Tuning a minibinder against an AsnC/Lrp ligand binding domain

A histidine, the only one at this binding site, sits on a helix that runs alongside a beta strand of the target. That target is a Bacteroidota protein containing the ligand binding domain of an AsnC/Lrp transcription regulator, and its partner here is a 74-residue minibinder. All structures and binding effects below are computed, not measured in a laboratory.

Target sequence: MEESGIVKGKKLSIDLKALGYDVIAFIGIYLEKSSLYDSVAKELKKIPQIVRLNYTTGNYSMFAEIVCKDIQQLRFVLHDELQKIKGIERTETFISLDESLTRNVVVAP

Starting binder: GDDEDEASYLVFIDQRFSKDGRSAVISVRDPDGERVAYIERLSDDYSWDEFERALLRALAILRLLRRRRRRQQQ

Predicted complex (target, then binder):
Amino acid sequence: MEESGIVKGKKLSIDLKALGYDVIAFIGIYLEKSSLYDSVAKELKKIPQIVRLNYTTGNYSMFAEIVCKDIQQLRFVLHDELQKIKGIERTETFISLDESLTRNVVVAP
Amino acid sequence: GDDEDEASYLVFIDQRFSKDGRSAVISVRDPDGERVAYIERLSDDYSWDEFERALLRALAILRLLRRRRRRQQQ
């Protein structure tokens, strides 16, 4: 029995714009070597804008979700914070403005 | 269809880190990459200012594409 029966807090569909966040980005991360996963993940977890970090078995070694209040925060993460981390070979980041994502969030009946 | 392309555009940022430097490609395109509305390549240890300006240009393009599509749907 889940504790949050009154409020669906565990699986909250967060309206990030209502909370003051205007930028959501997703990062696929390629490592120089798979053996570097633990060290790179430890460094990534220090970045407060990363709200989700998952190991993947596809084309990326890791996949991260970044939530930023503005573009300046996103730029700081992508340009400044990521380059401090040894072991990252390449990143692919994509950004969608809230208006287009709203249409795609509708769950099929 | 033009209607599906309107909903699909995103900003993509491809950053590469090498022993000899960094490079980035910032683009506005659909997820499949078949349509590219904007692309800017940064090479040879691009600066903070270069990255920010390219990102802001890409976001401005995306906003314009979405405004044009909404007006056309009226």

In the starting model, the binder's first strand pairs with target residues E89 to I95 through backbone hydrogen bonds. The binder's helix lies across target I71, R75, L78 and the histidine, H79, and reaches L97 in a target loop. Each mutant is built on the current lead, initially this design, and compared with it.

L56R, in the binder's helix, is predicted to strengthen binding. Leucine and arginine both rest against target I71, so the contacts do not explain the gain. Arginine may suit this spot because its carbon stem can cover I71 while its charged tip stays in water. L56R becomes the current lead.

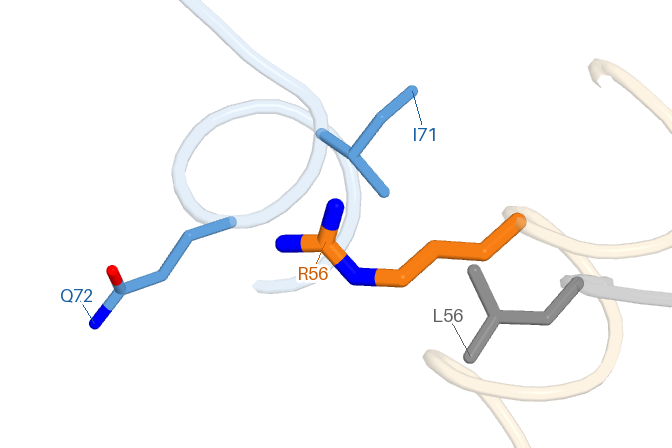
L56R near target I71 and Q72, with the old side chain gray, the new one orange and target residues blue. These views use one predicted model apiece and draw its polar contacts as dashes; the text follows the consensus of the predictions, so the two can differ.

The Y46M and F51S double mutant sharply reduces predicted affinity. In a binder loop, Y46 leans on target H79, which methionine only grazes. In the helix, F51 covers target R75, L78 and H79, while serine reaches only R75. Binder Q15 also loses its packing against L78. Removing both rings probably uncovers this patch, though their separate costs are unknown.

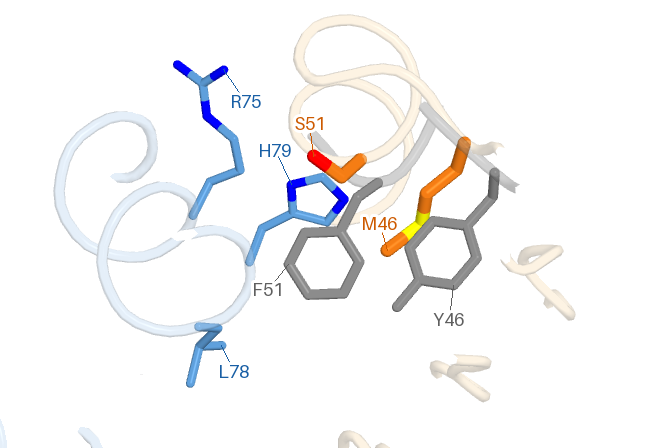
Y46M and F51S beside target R75, L78 and H79.

With D14V and Y46L, the binder is predicted to fall far below the current lead. No reliable bound structure emerges. Valine cannot make the salt bridge from binder D14 to target R90, and leucine lacks the ring that Y46 sets against target H79. Either change could be responsible.

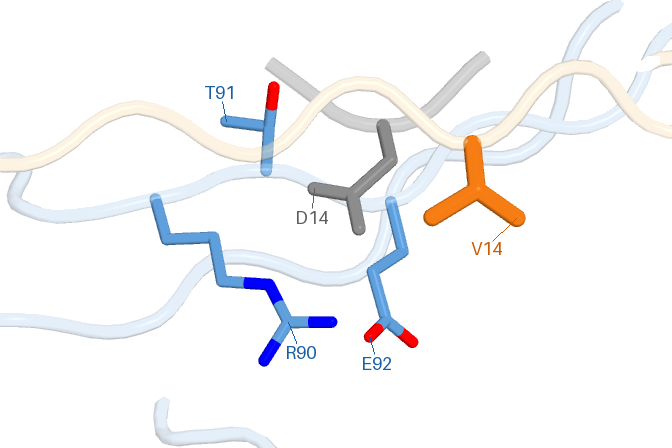
D14V, laid onto the earlier pose, with target R90, T91 and E92.

Q15N, in the binder's first strand, greatly weakens modelled binding. Glutamine lies against target L78 and hydrogen bonds to its backbone. Asparagine keeps the strand pairing with target T91 but loses both links to L78. Being one methylene shorter, it apparently cannot span the distance to the target's helix.

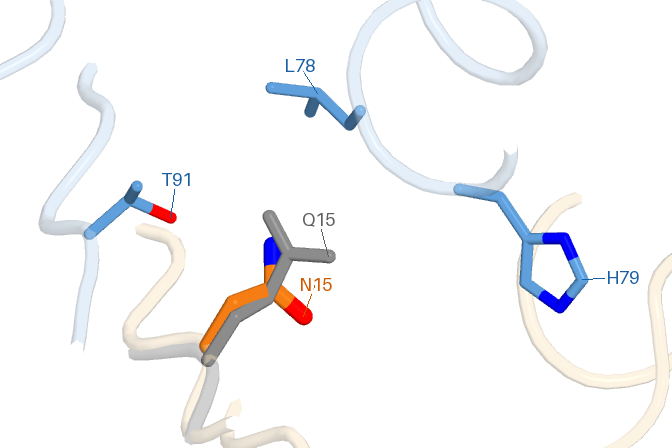
Q15N with target L78, H79 and T91.

The mutant combining L10W and V11I lowers predicted affinity. Tryptophan settles against target F94, which leucine only brushes in the current lead, and isoleucine keeps valine's packing and backbone bond with target I95. However, binder R56 loses touch with target I71. Extra bulk on the strand may disturb how the helix sits.

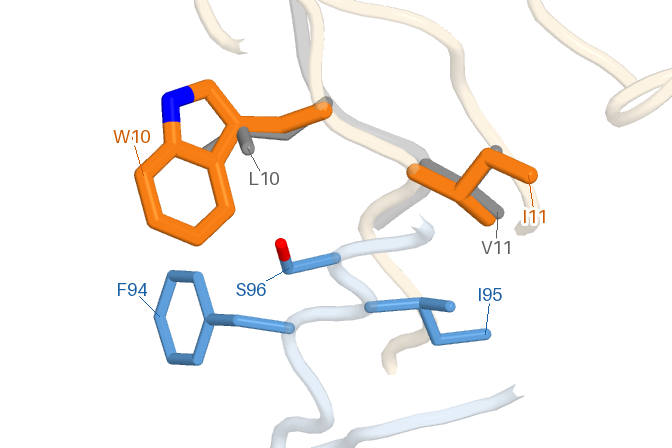
L10W and V11I along target F94, I95 and S96.

Carrying R56W, the binder badly underperforms the current lead in the prediction. Tryptophan still meets target I71, as leucine and arginine do, so that contact cannot explain their order. A broad, rigid ring may fit here less easily than a slimmer chain.

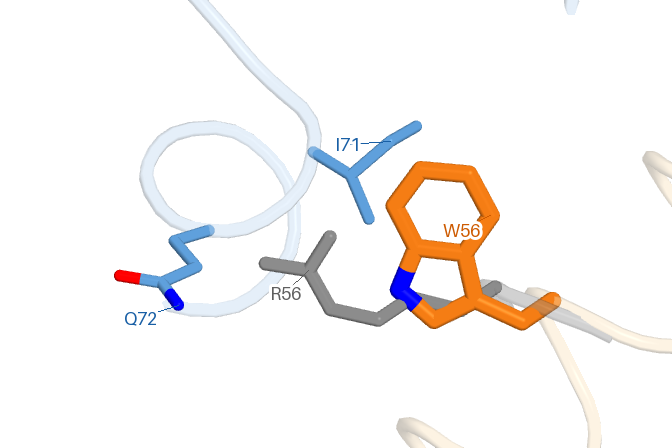
R56W near target I71 and Q72.

F17N is expected to weaken binding. On the binder's strand, F17 nestles against target Q83, I88 and E89. Asparagine keeps the backbone pairing with E89 and adds a hydrogen bond to the backbone of I88, but gives up the ring's packing. The polar bond seems a poor trade for that buried surface.

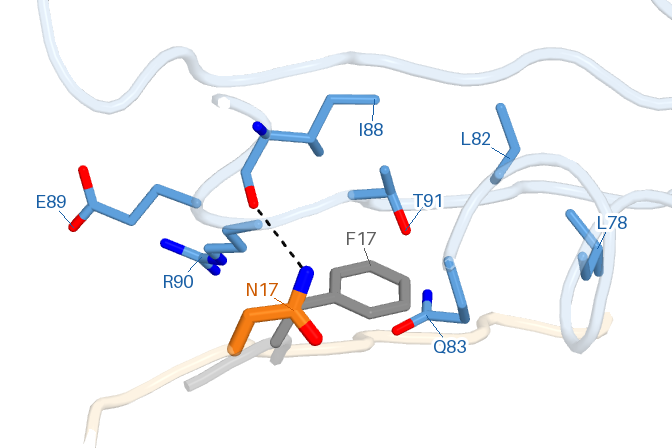
F17N among target L82, Q83, I88 and E89.

V11S together with R56W brings a large drop in predicted affinity. The complex cannot be modelled with confidence. Serine removes the hydrophobic side chain that meets target I95, but R56W is already costly alone, so serine's share is unclear.

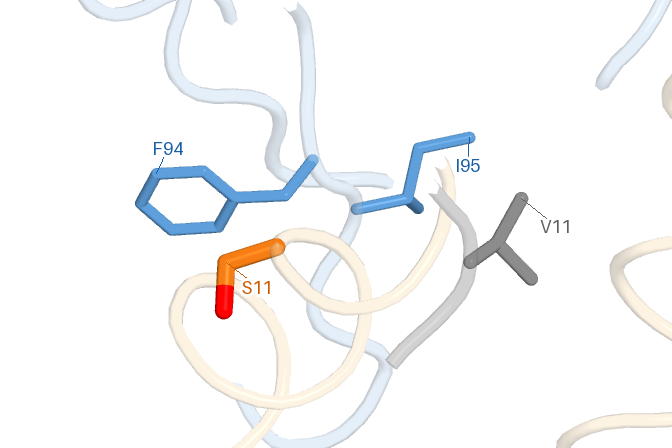
V11S, laid onto the earlier pose, with target F94 and I95.

With R63M in its helix, the binder is computed to trail the current lead. Arginine lies against target L97, whereas methionine finds no lasting partner. A new hydrogen bond from binder Q15 to target T91 does not compensate. A hydrophobic neighbor evidently does not guarantee that a hydrophobic replacement will help.

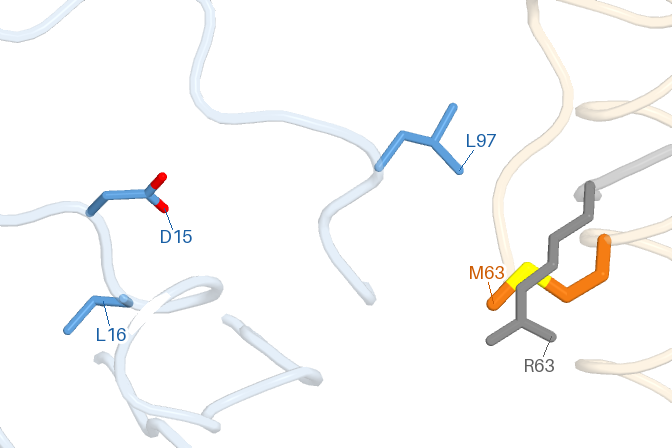
R63M with target D15, L16 and L97.

F17Y and L55M together weaken predicted binding. Tyrosine keeps target I88 and E89 but loses Q83. In the current lead's helix, L55 touches target I71, L74 and R75, while methionine retains only I71. Binder Q15 also stops packing against target L78. These conservative swaps appear to loosen the fit, though neither is isolated.

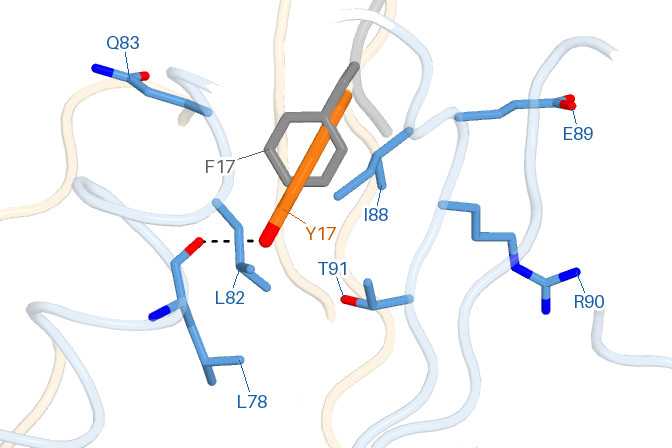
F17Y among target L82, Q83, I88 and E89.

The F12D and R63F mutant has much lower predicted affinity. Aspartate still touches target F94, as the strand's F12 does, but places a negative charge beside target E92, where repulsion is likely. Phenylalanine at binder position 63 scarcely reaches target L97, and binder L59 loses that contact. Both mutations may contribute.

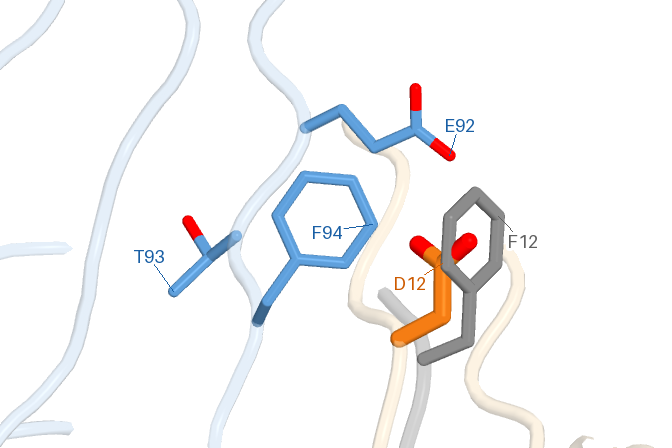
F12D facing target E92, T93 and F94.

With K19E and L62A, the binder is predicted to perform about like the current lead. Neither lysine nor glutamate at loop position 19 holds on to the target. Alanine keeps little of L62's contact with target L97, and binder L59 loses it too, while binder Q15 gains a hydrogen bond to target T91. Some of the packing around L97 thus seems dispensable. The current lead stays.

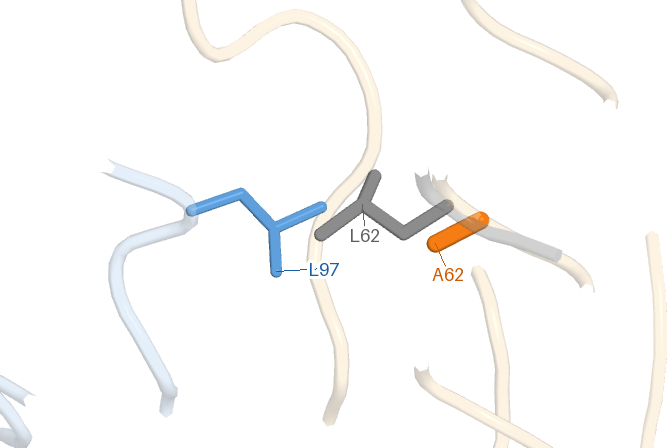
L62A beside target L97.

F17I severely weakens predicted binding. No dependable bound arrangement is found, so there are no new contacts to inspect. Isoleucine is hydrophobic, yet fares worse than asparagine here. Its branching close to the backbone may fit poorly where a flat ring lies against target Q83, I88 and E89.

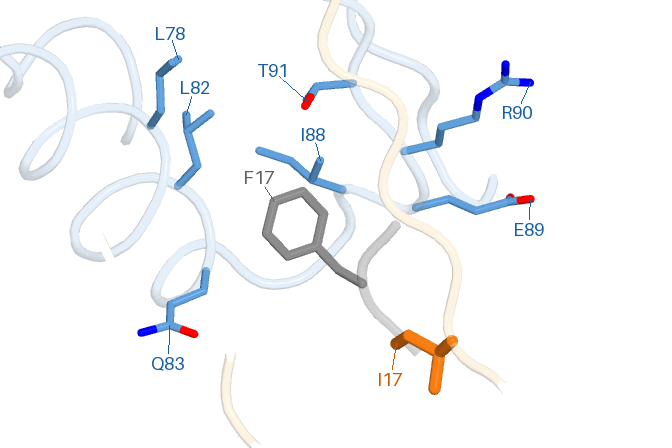
F17I, laid onto the earlier pose, among target L82, Q83, I88 and E89.

Pairing W48Y with R63Q reduces modelled affinity. In the binder's helix, tyrosine keeps tryptophan's contacts with target R75 and H79, hydrogen bonds to both and reaches target D80. Glutamine loses arginine's hold on target L97, and binder L55 loses R75. Given R63M, position 63 is a plausible cause, but tyrosine's own effect is unknown.

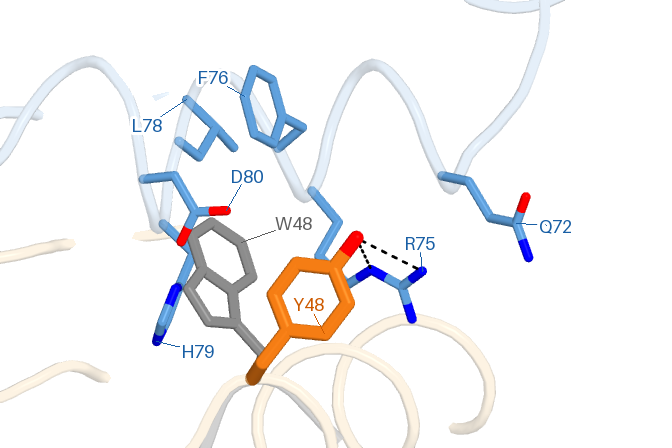
W48Y with target R75, H79 and D80.

With F12Y and W48A, the binder is predicted to outperform the current lead. Tyrosine preserves the ring contact with target F94, and adds packing and a hydrogen bond with target E92. Alanine still touches target R75 and H79, suggesting that tryptophan's bulk is unnecessary. Binder E52 gains contact with target Q72, while binder L59 loses target L97. Neither mutation can take the credit alone, and both join L56R in the current lead.

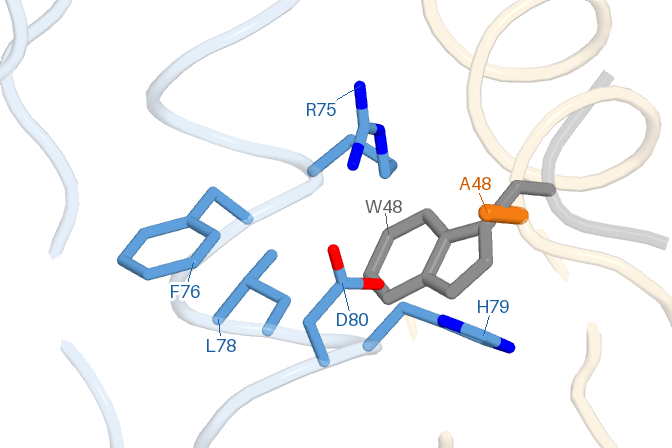
W48A beside target R75, L78 and H79.

R63L is expected to weaken binding. Like methionine and glutamine, leucine fails to stay in contact with target L97. Farther away, binder R29 gains a salt bridge with target E92, but the Y12 hydrogen bond to E92 and the D14 salt bridge to target R90 disappear. Arginine's reach may help keep the whole binder seated.

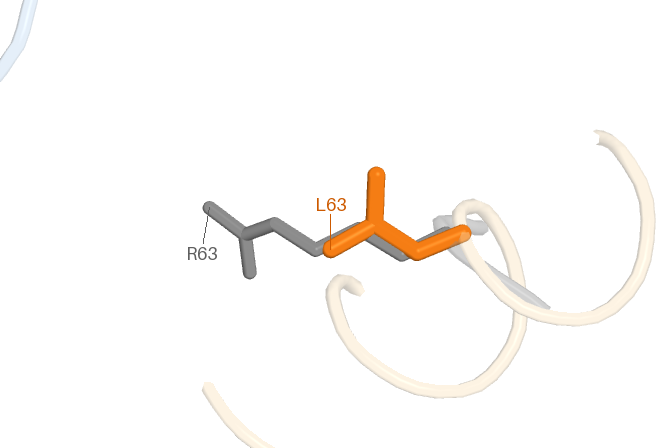
R63L, with the old binder laid onto the new pose and no target residue close enough to draw.

The Q15Y mutant strongly reduces predicted affinity. Tyrosine keeps the packing against target L78 and the pairing with target T91, but not the hydrogen bond to L78's backbone. Despite new packing elsewhere, binder Y12 loses target E92 and binder D14 loses its salt bridge. Asparagine lacks the same bond to L78, which suggests that it matters more than filling the space.

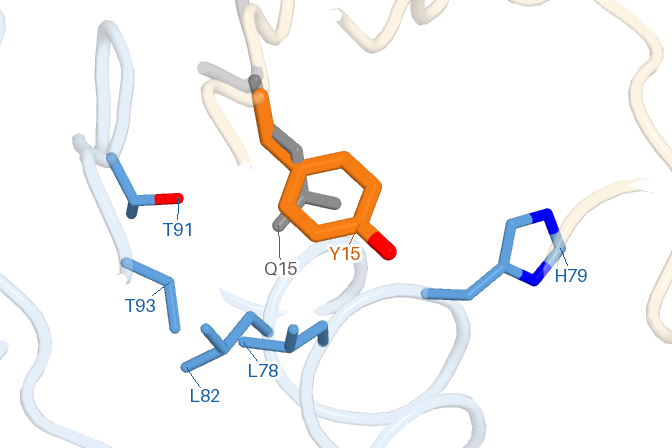
Q15Y with target L78, H79, L82, T91 and T93.

Carrying both Q15N and R63L, the binder is computed to lag far behind the current lead. Asparagine again loses target L78, leucine loses target L97, and the binder shifts on the target. New packing by binder I13 against L78 and I95 does not rescue it. Each mutation is also unfavorable alone.

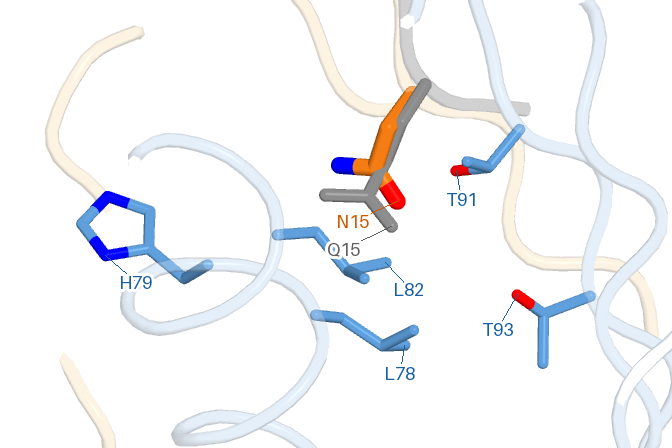
Q15N with target L78, H79, L82, T91 and T93.

The best design overall carries F12Y, W48A and L56R. It is predicted to bind far better than the starting design, with a confidently modelled interface.

Final binder: GDDEDEASYLVYIDQRFSKDGRSAVISVRDPDGERVAYIERLSDDYSADEFERALRRALAILRLLRRRRRRQQQ

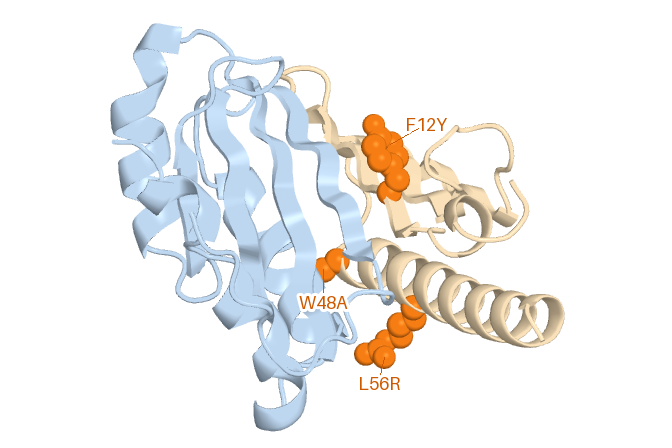
The final complex, with the target pale blue, the binder pale orange and changed side chains as orange spheres.

The predictions favor a binder that pairs with the target's strand from E89 to I95 while covering the neighboring helix. Single mutations give the firmest guidance. Binder position 15 favors glutamine, which reaches the backbone of target L78, and position 17 favors phenylalanine against target Q83 and I88. Arginine is preferred at 56, beside target I71, and at 63, beside target L97.

Combined mutations more tentatively support tyrosine at binder position 12, facing target E92 and F94, with alanine at 48. They also support keeping D14 opposite target R90, Y46 and F51 around target H79, and L55 against the target's helix. The predictions argue against shortening or enlarging Q15, replacing F17, placing tryptophan at 56 or swapping R63 for the uncharged residues tried, and probably against a negative charge at 12.